Engineer: The target is a bifunctional nuclease family protein from Actinomyces, possibly a single domain of it: MRPMRIVGVRSTATDDGLVAVLLEEGGPGMIAVPVTAREGLALSGMAQGMPPSWLDLLHRCLTAVRAQVIGGLVEVGPDGELLASLELTAGDGQAPLVHCTPGEAIVFASQTELGIRVSDRLLAQQGVDLGEPSVHETVARMRDQLQGARVDDFLP

The starting design is a 76-residue minibinder: SQKADYKALIEFLMEKFGKDKEVMKIFLRNFLKNNGIPVDEDLVDAKASGIVEKDMSPDEIMEILEAMVEKFKAEQ

In silico complex, binder last:
Amino acid sequence: MRPMRIVGVRSTATDDGLVAVLLEEGGPGMIAVPVTAREGLALSGMAQGMPPSWLDLLHRCLTAVRAQVIGGLVEVGPDGELLASLELTAGDGQAPLVHCTPGEAIVFASQTELGIRVSDRLLAQQGVDLGEPSVHETVARMRDQLQGARVDDFLP
Amino acid sequence: SQKADYKALIEFLMEKFGKDKEVMKIFLRNFLKNNGIPVDEDLVDAKASGIVEKDMSPDEIMEILEAMVEKFKAEQ
Repeated sequence: MRPMRIVGVRSTATDDGLVAVLLEEGGPGMIAVPVTAREGLALSGMAQGMPPSWLDLLHRCLTAVRAQVIGGLVEVGPDGELLASLELTAGDGQAPLVHCTPGEAIVFASQTELGIRVSDRLLAQQGVDLGEPSVHETVARMRDQLQGARVDDFLP
Repeated sequence: SQKADYKALIEFLMEKFGKDKEVMKIFLRNFLKNNGIPVDEDLVDAKASGIVEKDMSPDEIMEILEAMVEKFKAEQ
């Protein structure tokens, strides 16, 4: 698992979707994680010191049962789907995982002790690493990713 | 060509990540390293800030890269 930091939420030019931009701490790896409009709004608000009120309510509920979110994980499944979990501490010393969306993991865990971490496999499969030895190969890989998306957009 | 590959990389980074200063800084560092130019972090920060703040096109960014190479060659 590789620690990531969020640097922002951006609109992409091609599909009007929102992505959370995550950068690998200490490395050149980066990934764009699709998020919902609500998740993007929450992340933008948190960056301005204005977290959503439901986040505060959730933290108070967890505290009432002696639990807290300490981190978030984003991984990749066998079919390339993003899988995400929150890492908790419970009052009984258990450390349960709670399944959620990637955007929820980023929102909840961005300001936690362990932060957001992504799997090595996710970065290798869907990330961008500009430290690769060939810009030509990097461009070819990214071209293939974009071609696949555009073909699917026209062939429902 | 290497110039065409860098322009394509800029286009794909903007398409995938939008215009982000930290992404542009990583790109600029790797560009300078690949061209044998010493990485000056203050210069990288300033150029990345300008690219994002002025909403530069890929062609405008390429002009900045070419200017950096030309300046370095002139100083050799």

Where does it sit?

Analyst: Its first two helices cover a largely nonpolar site. Part of it is a target helix bearing V135, V139, M142 and L146, and part is a set of strands bearing V21, L23, M30, A32 and V128, with L130 in a nearby loop. The target's R10, H136 and Q145 offer polar partners. All structures and outcomes here are computed, and none is measured.

Engineer: What does D5W do to binding strength?

Analyst: Predicted binding strength decreases. In the binder's first helix, D5 lies against the target's V135 and hydrogen-bonds to H136. With tryptophan the binder docks differently, and the ring meets the target's V19 and P34 instead. The bulky ring may suit the original spot poorly.

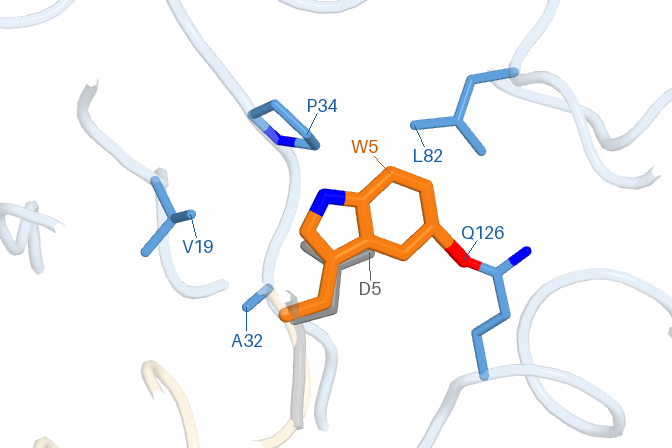
D5W near the target's V19 and P34, with the old binder laid onto the new pose; close-ups show the old side chain gray, the new one orange and target residues blue. Dashes in these pictures mark polar contacts in a single prediction; some don't hold up in repeat predictions, and the text doesn't count them.

Engineer: Does L13A damage the interface?

Analyst: Yes, predicted binding suffers greatly. L13, in the first helix, only grazes the target's V128, L130 and M142, yet with alanine no reliable binding arrangement emerges. The leucine may fill space between those nonpolar groups or support the binder's own fold.

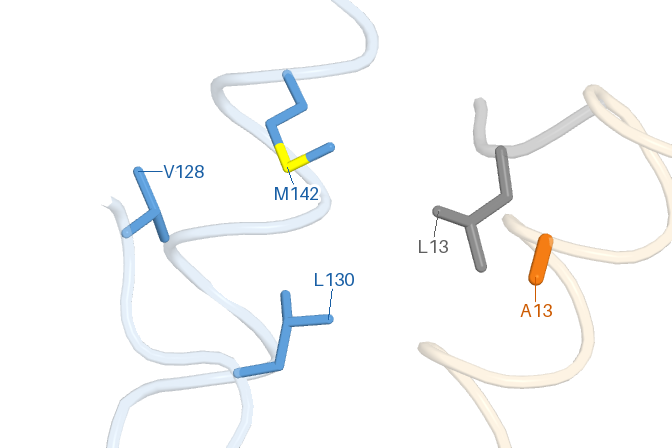
L13A with the target's V128, L130 and M142.

Engineer: Compared with the running best, does K16Q improve binding?

Analyst: No, predicted binding declines sharply. Late in the first helix, K16 rests against the target's V128 and hydrogen-bonds to Q145. The glutamine variant has no dependable pose. Glutamine can also hydrogen-bond, so lysine's reach or positive charge probably matters.

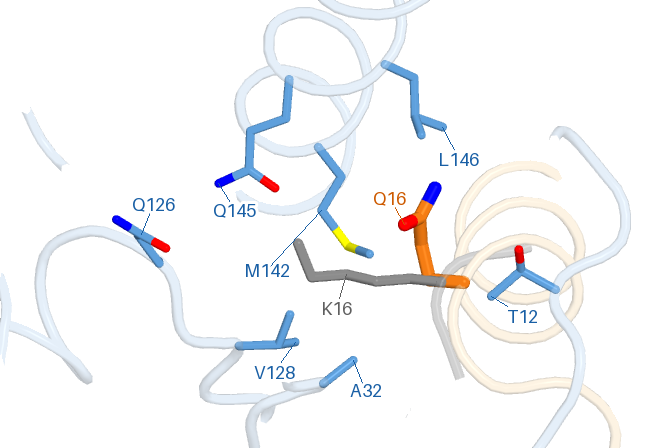
K16Q laid onto the earlier design's pose, with the target's V128, M142 and Q145.

Engineer: Which way does affinity move with F17L?

Analyst: Steeply downward, in the prediction. F17, at the end of the first helix, nestles among the target's V21, M30, I31, A32 and V128. With leucine, the binder's placement becomes uncertain. Leucine is also nonpolar, but presumably cannot fill this pocket as a flat ring does.

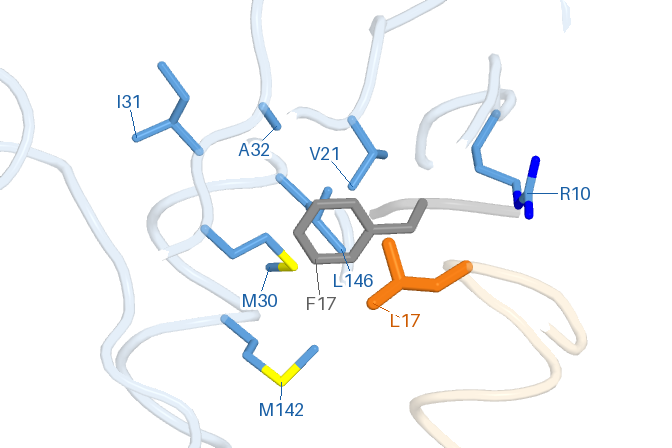
F17L with the target's V21, M30, I31 and A32.

Engineer: How does L13P rank against the running best?

Analyst: Far below it in predicted binding, with no convincing complex. As with alanine, leucine's light touch on the target's V128, L130 and M142 is given up. Proline also lacks the backbone hydrogen that a helix needs, so it may distort the first helix too.

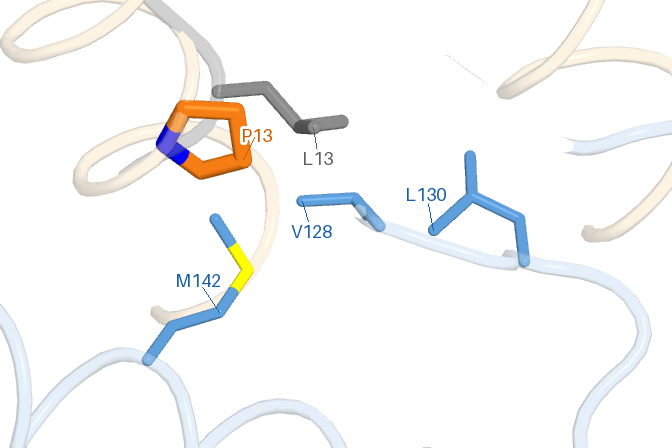
L13P laid onto the earlier design's pose, with the target's V128, L130 and M142.

Engineer: What is the impact of L9F?

Analyst: Computed binding strength drops a long way. L9 reaches from the first helix to the target's L130 and V135, whereas the phenylalanine variant finds no trustworthy fit. A larger, rigid ring plausibly crowds a space that suits leucine.

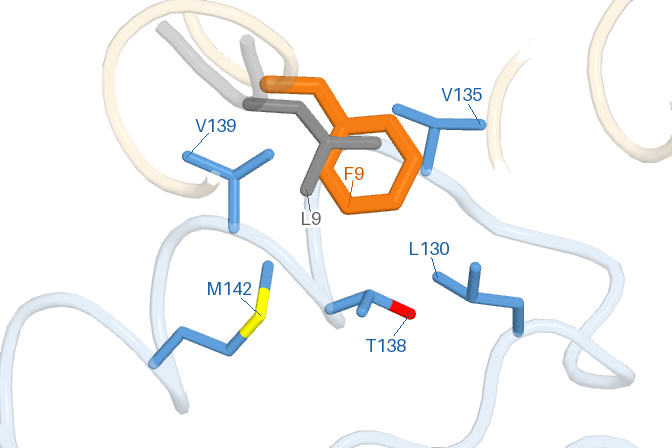
L9F with the target's L130, V135, V139 and M142.

Engineer: Does D20W harm the interface?

Analyst: Yes, binding is expected to suffer badly. D20, in the loop between the binder's first two helices, forms a salt bridge with the target's R10. Tryptophan cannot supply that charge, and the pose becomes unreliable. The lost pairing, the added bulk or a disturbed loop could each be responsible.

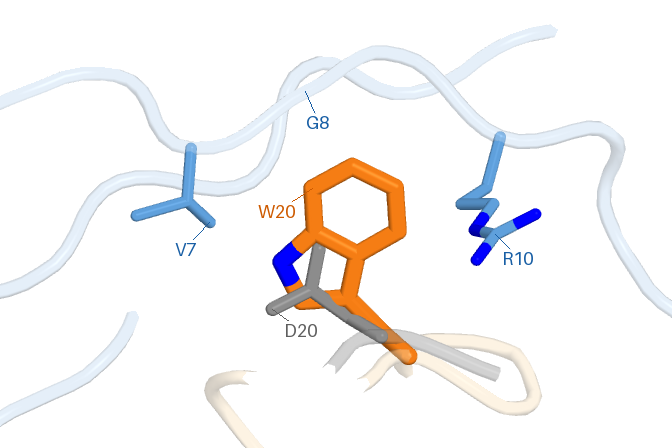
D20W with the target's V7, G8 and R10.

Engineer: Does E15L bind better than the running best?

Analyst: Yes, predicted binding improves, and this variant becomes the running best. In the first helix, E15 lies against the target's T14, while leucine reaches L146. An uncharged, helix-friendly side chain probably suits this edge of the site better than a carboxylate without a salt bridge.

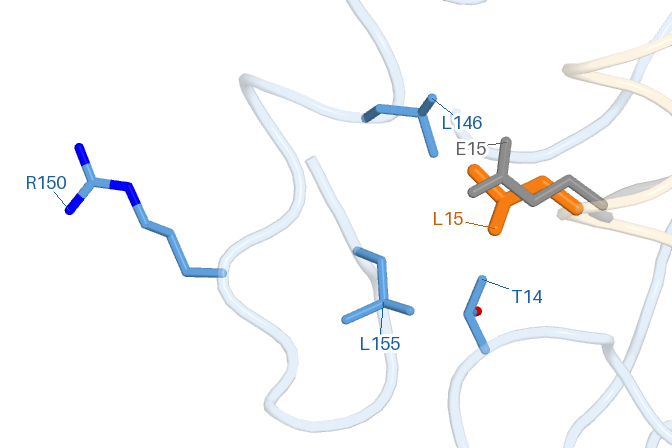
E15L with the target's T14 and L146.

Engineer: With E15L carried forward, where does F17Y take affinity?

Analyst: Far downward, by the prediction, leaving no well-defined pose. Tyrosine adds just a hydroxyl to the ring that sits among the target's V21, M30, I31, A32 and V128. That pocket may have neither room nor a hydrogen-bond partner for it.

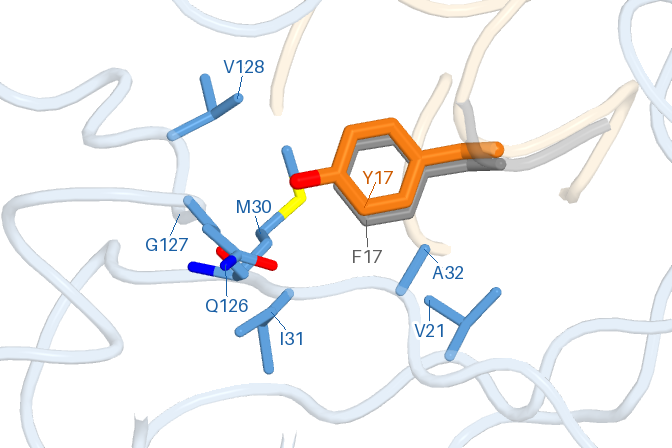
F17Y with the target's V21, M30, I31, A32 and V128.

Engineer: Where does K19I rank against the running best?

Analyst: Below it, as modelled. In this binder loop, lysine and isoleucine alike only brush the target's R10, so the contacts don't explain the decline.

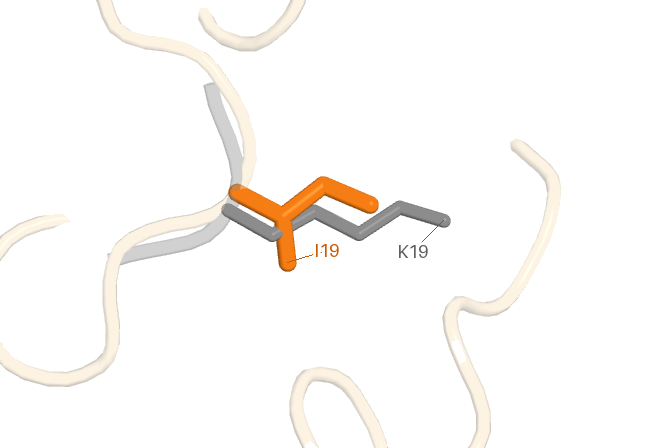
K19I, with no target residue close enough to be drawn.

Engineer: How does F17W affect binding strength?

Analyst: Predicted strength falls heavily. Phenylalanine's fit against the target's V21, M30, I31, A32 and V128 gives way to a complex with no reliable geometry. Tryptophan's double ring is probably too large, so being aromatic does not appear to be enough.

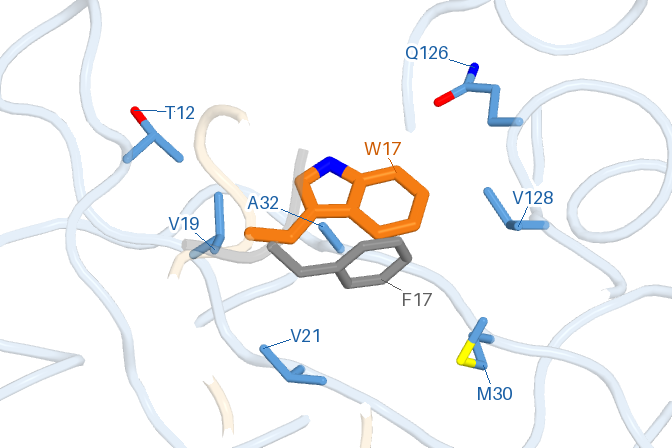
F17W laid onto the earlier design's pose, with the target's V21, M30, A32 and V128.

Engineer: Is F12M damaging to the interface?

Analyst: No, it is predicted to benefit binding, and the running best becomes E15L+F12M. From the first helix, methionine touches the same target residues as phenylalanine: V139, M142, R143 and L146. Meanwhile the binder's L9 gains contact with the target's V139, and its L13 settles against M142. The flexible side chain may let the two helices nest more closely.

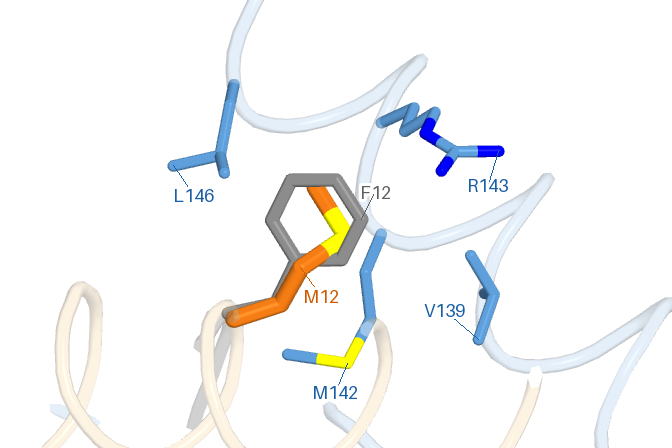
F12M with the target's V139, M142, R143 and L146.

Engineer: Is Q2E an improvement on that running best?

Analyst: No, predicted binding is on a par, so the substitution is not kept. At the start of the first helix, neither glutamine nor glutamate makes lasting contact with the target, which fits the lack of effect.

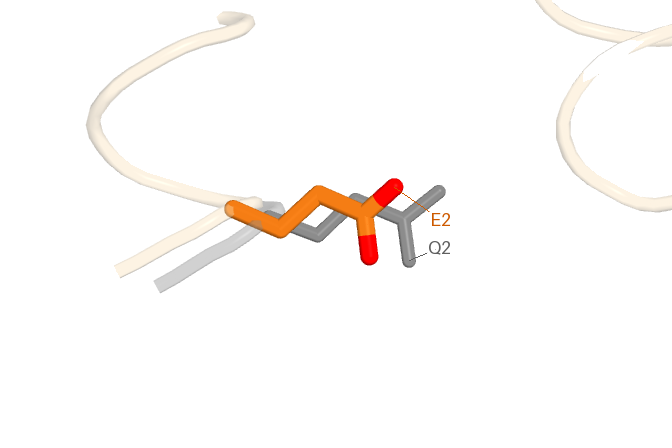
Q2E, with no target residue close enough to be drawn.

Engineer: Which way does F17W move affinity now that F12M is in place?

Analyst: Sharply downward again in the prediction, with no credible docking to replace phenylalanine's contacts around the target's V21, M30 and V128. Methionine at binder position 12 does not seem to make room for the larger ring.

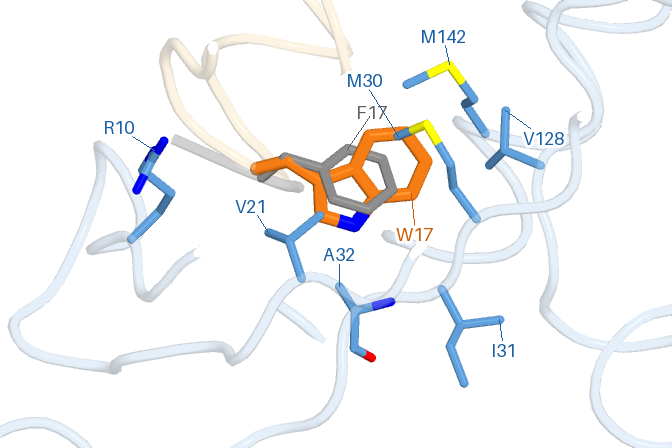
F17W with the target's V21, M30, I31, A32 and V128.

Engineer: How should L15M be ranked?

Analyst: About level with the running best in predicted binding, so leucine stays. Here L15 touches the target's T14 and L146, while methionine keeps only T14. Since losing L146 costs little, the earlier gain may owe more to replacing glutamate with a nonpolar residue than to that particular contact.

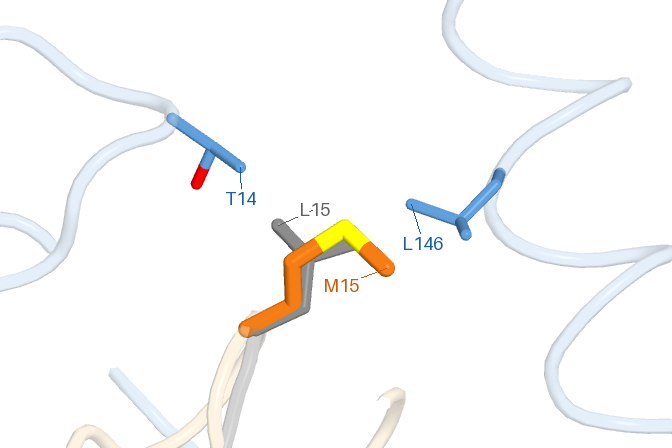
L15M with the target's T14 and L146.

Engineer: What effect does K16H have on binding strength?

Analyst: A large predicted decrease. In the running best, K16 lies along the target's V128 and M142 and hydrogen-bonds to both Q145 and the backbone of Q126. With histidine, the pose is left in doubt. Like glutamine, it is shorter and usually uncharged, which supports the idea that this spot needs a long chain with a positive tip.

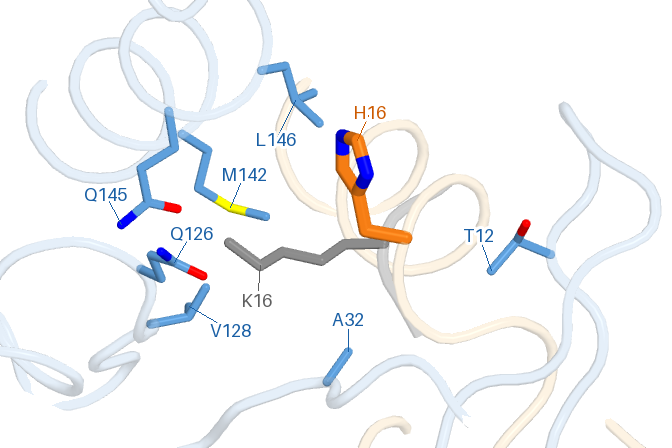
K16H laid onto the earlier design's pose, with the target's Q126, V128, M142 and Q145.

Engineer: Does I26H hurt the interface?

Analyst: No, binding is expected to benefit, and the running best becomes E15L+F12M+I26H. In the second helix, I26 touches the target's L23 and L130. Histidine keeps L23, trades L130 for P28 and M30, and hydrogen-bonds to the backbone of G29. A compact polar ring seems to suit a nonpolar patch beside an available backbone group.

Elsewhere, the binder's E22 gains a salt bridge with the target's R5, its L13 meets M30, and its N30 meets P28. In exchange, the binder's D5 loses its hydrogen bond to H136, and its L9 leaves L130 and V139, so the gain may reflect this wider shift.

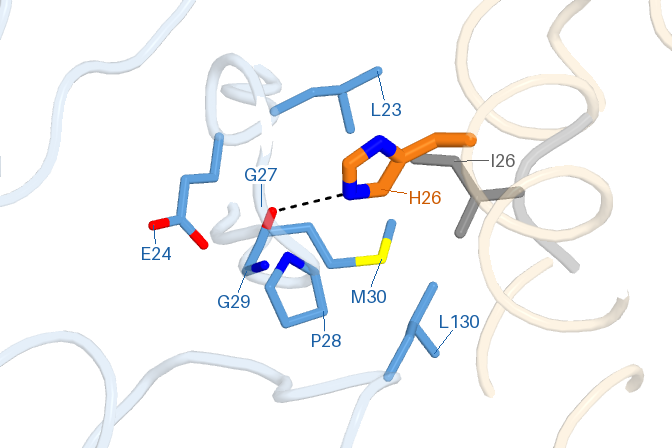
I26H with the target's L23, P28, G29, M30 and L130.

Engineer: Compared with that, does H26W improve binding?

Analyst: No, predicted binding declines greatly. Tryptophan keeps histidine's contacts, adds the target's V128 and L130, and makes a further hydrogen bond to the backbone of P28. The binder's D5 regains its bond to H136, and its L13 and V23 gain contacts with the target's V128 and M30, respectively.

However, the binder's L13 loses the target's M30 and L130, and its F17 loses V21. The big ring may wedge these side chains out of place, in which case extra local contacts fail to repay a poorer fit at the center.

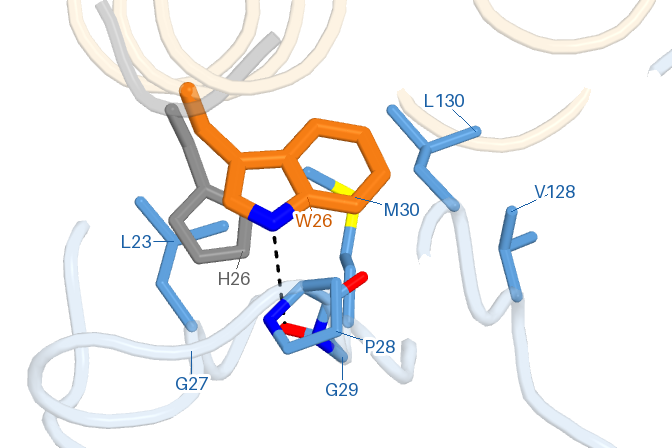
H26W with the target's L23, P28, G29, M30, V128 and L130.

Engineer: Which design is best overall?

Analyst: E15L+F12M+I26H, which has a confidently modelled interface and far better predicted binding than the start: SQKADYKALIEMLMLKFGKDKEVMKHFLRNFLKNNGIPVDEDLVDAKASGIVEKDMSPDEIMEILEAMVEKFKAEQ

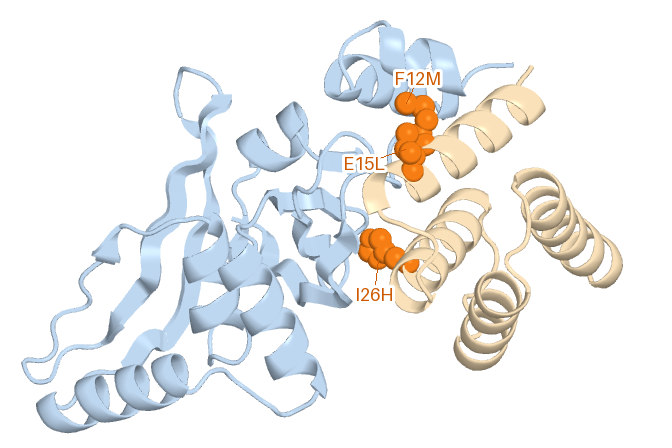
The whole final complex, with the target pale blue, the binder pale orange and the side chains that differ from the start as orange spheres.

Engineer: What does this target want from a binder?

Analyst: The predictions favor phenylalanine at binder position 17, in the pocket formed by the target's V21, M30, I31, A32 and V128. Beside it they favor lysine at 16, bonding to the target's Q145 and Q126 backbone. Leucines at 9 and 13 and flexible methionine at 12 cover the nonpolar surface around the target's V135, L130 and M142.

At binder position 15, leucine or methionine is preferred to glutamate. In the final model, L15 lies by the target's A13, and its backbone bonds to R10. On the second helix, the predictions favor histidine at 26, bonding to the target's G29 backbone, with the binder's E22 paired with R5 nearby. The binder's D5, K19 and D20 are worth keeping, although each faces only one alternative and neither loop residue makes a steady contact in the final model.

The predictions disfavor leucine, tyrosine or tryptophan at 17, shorter neutral residues at 16, alanine or proline at 13, and large rings at 5, 9, 20 and 26. Throughout, they favor a close fit in size and polarity over added bulk.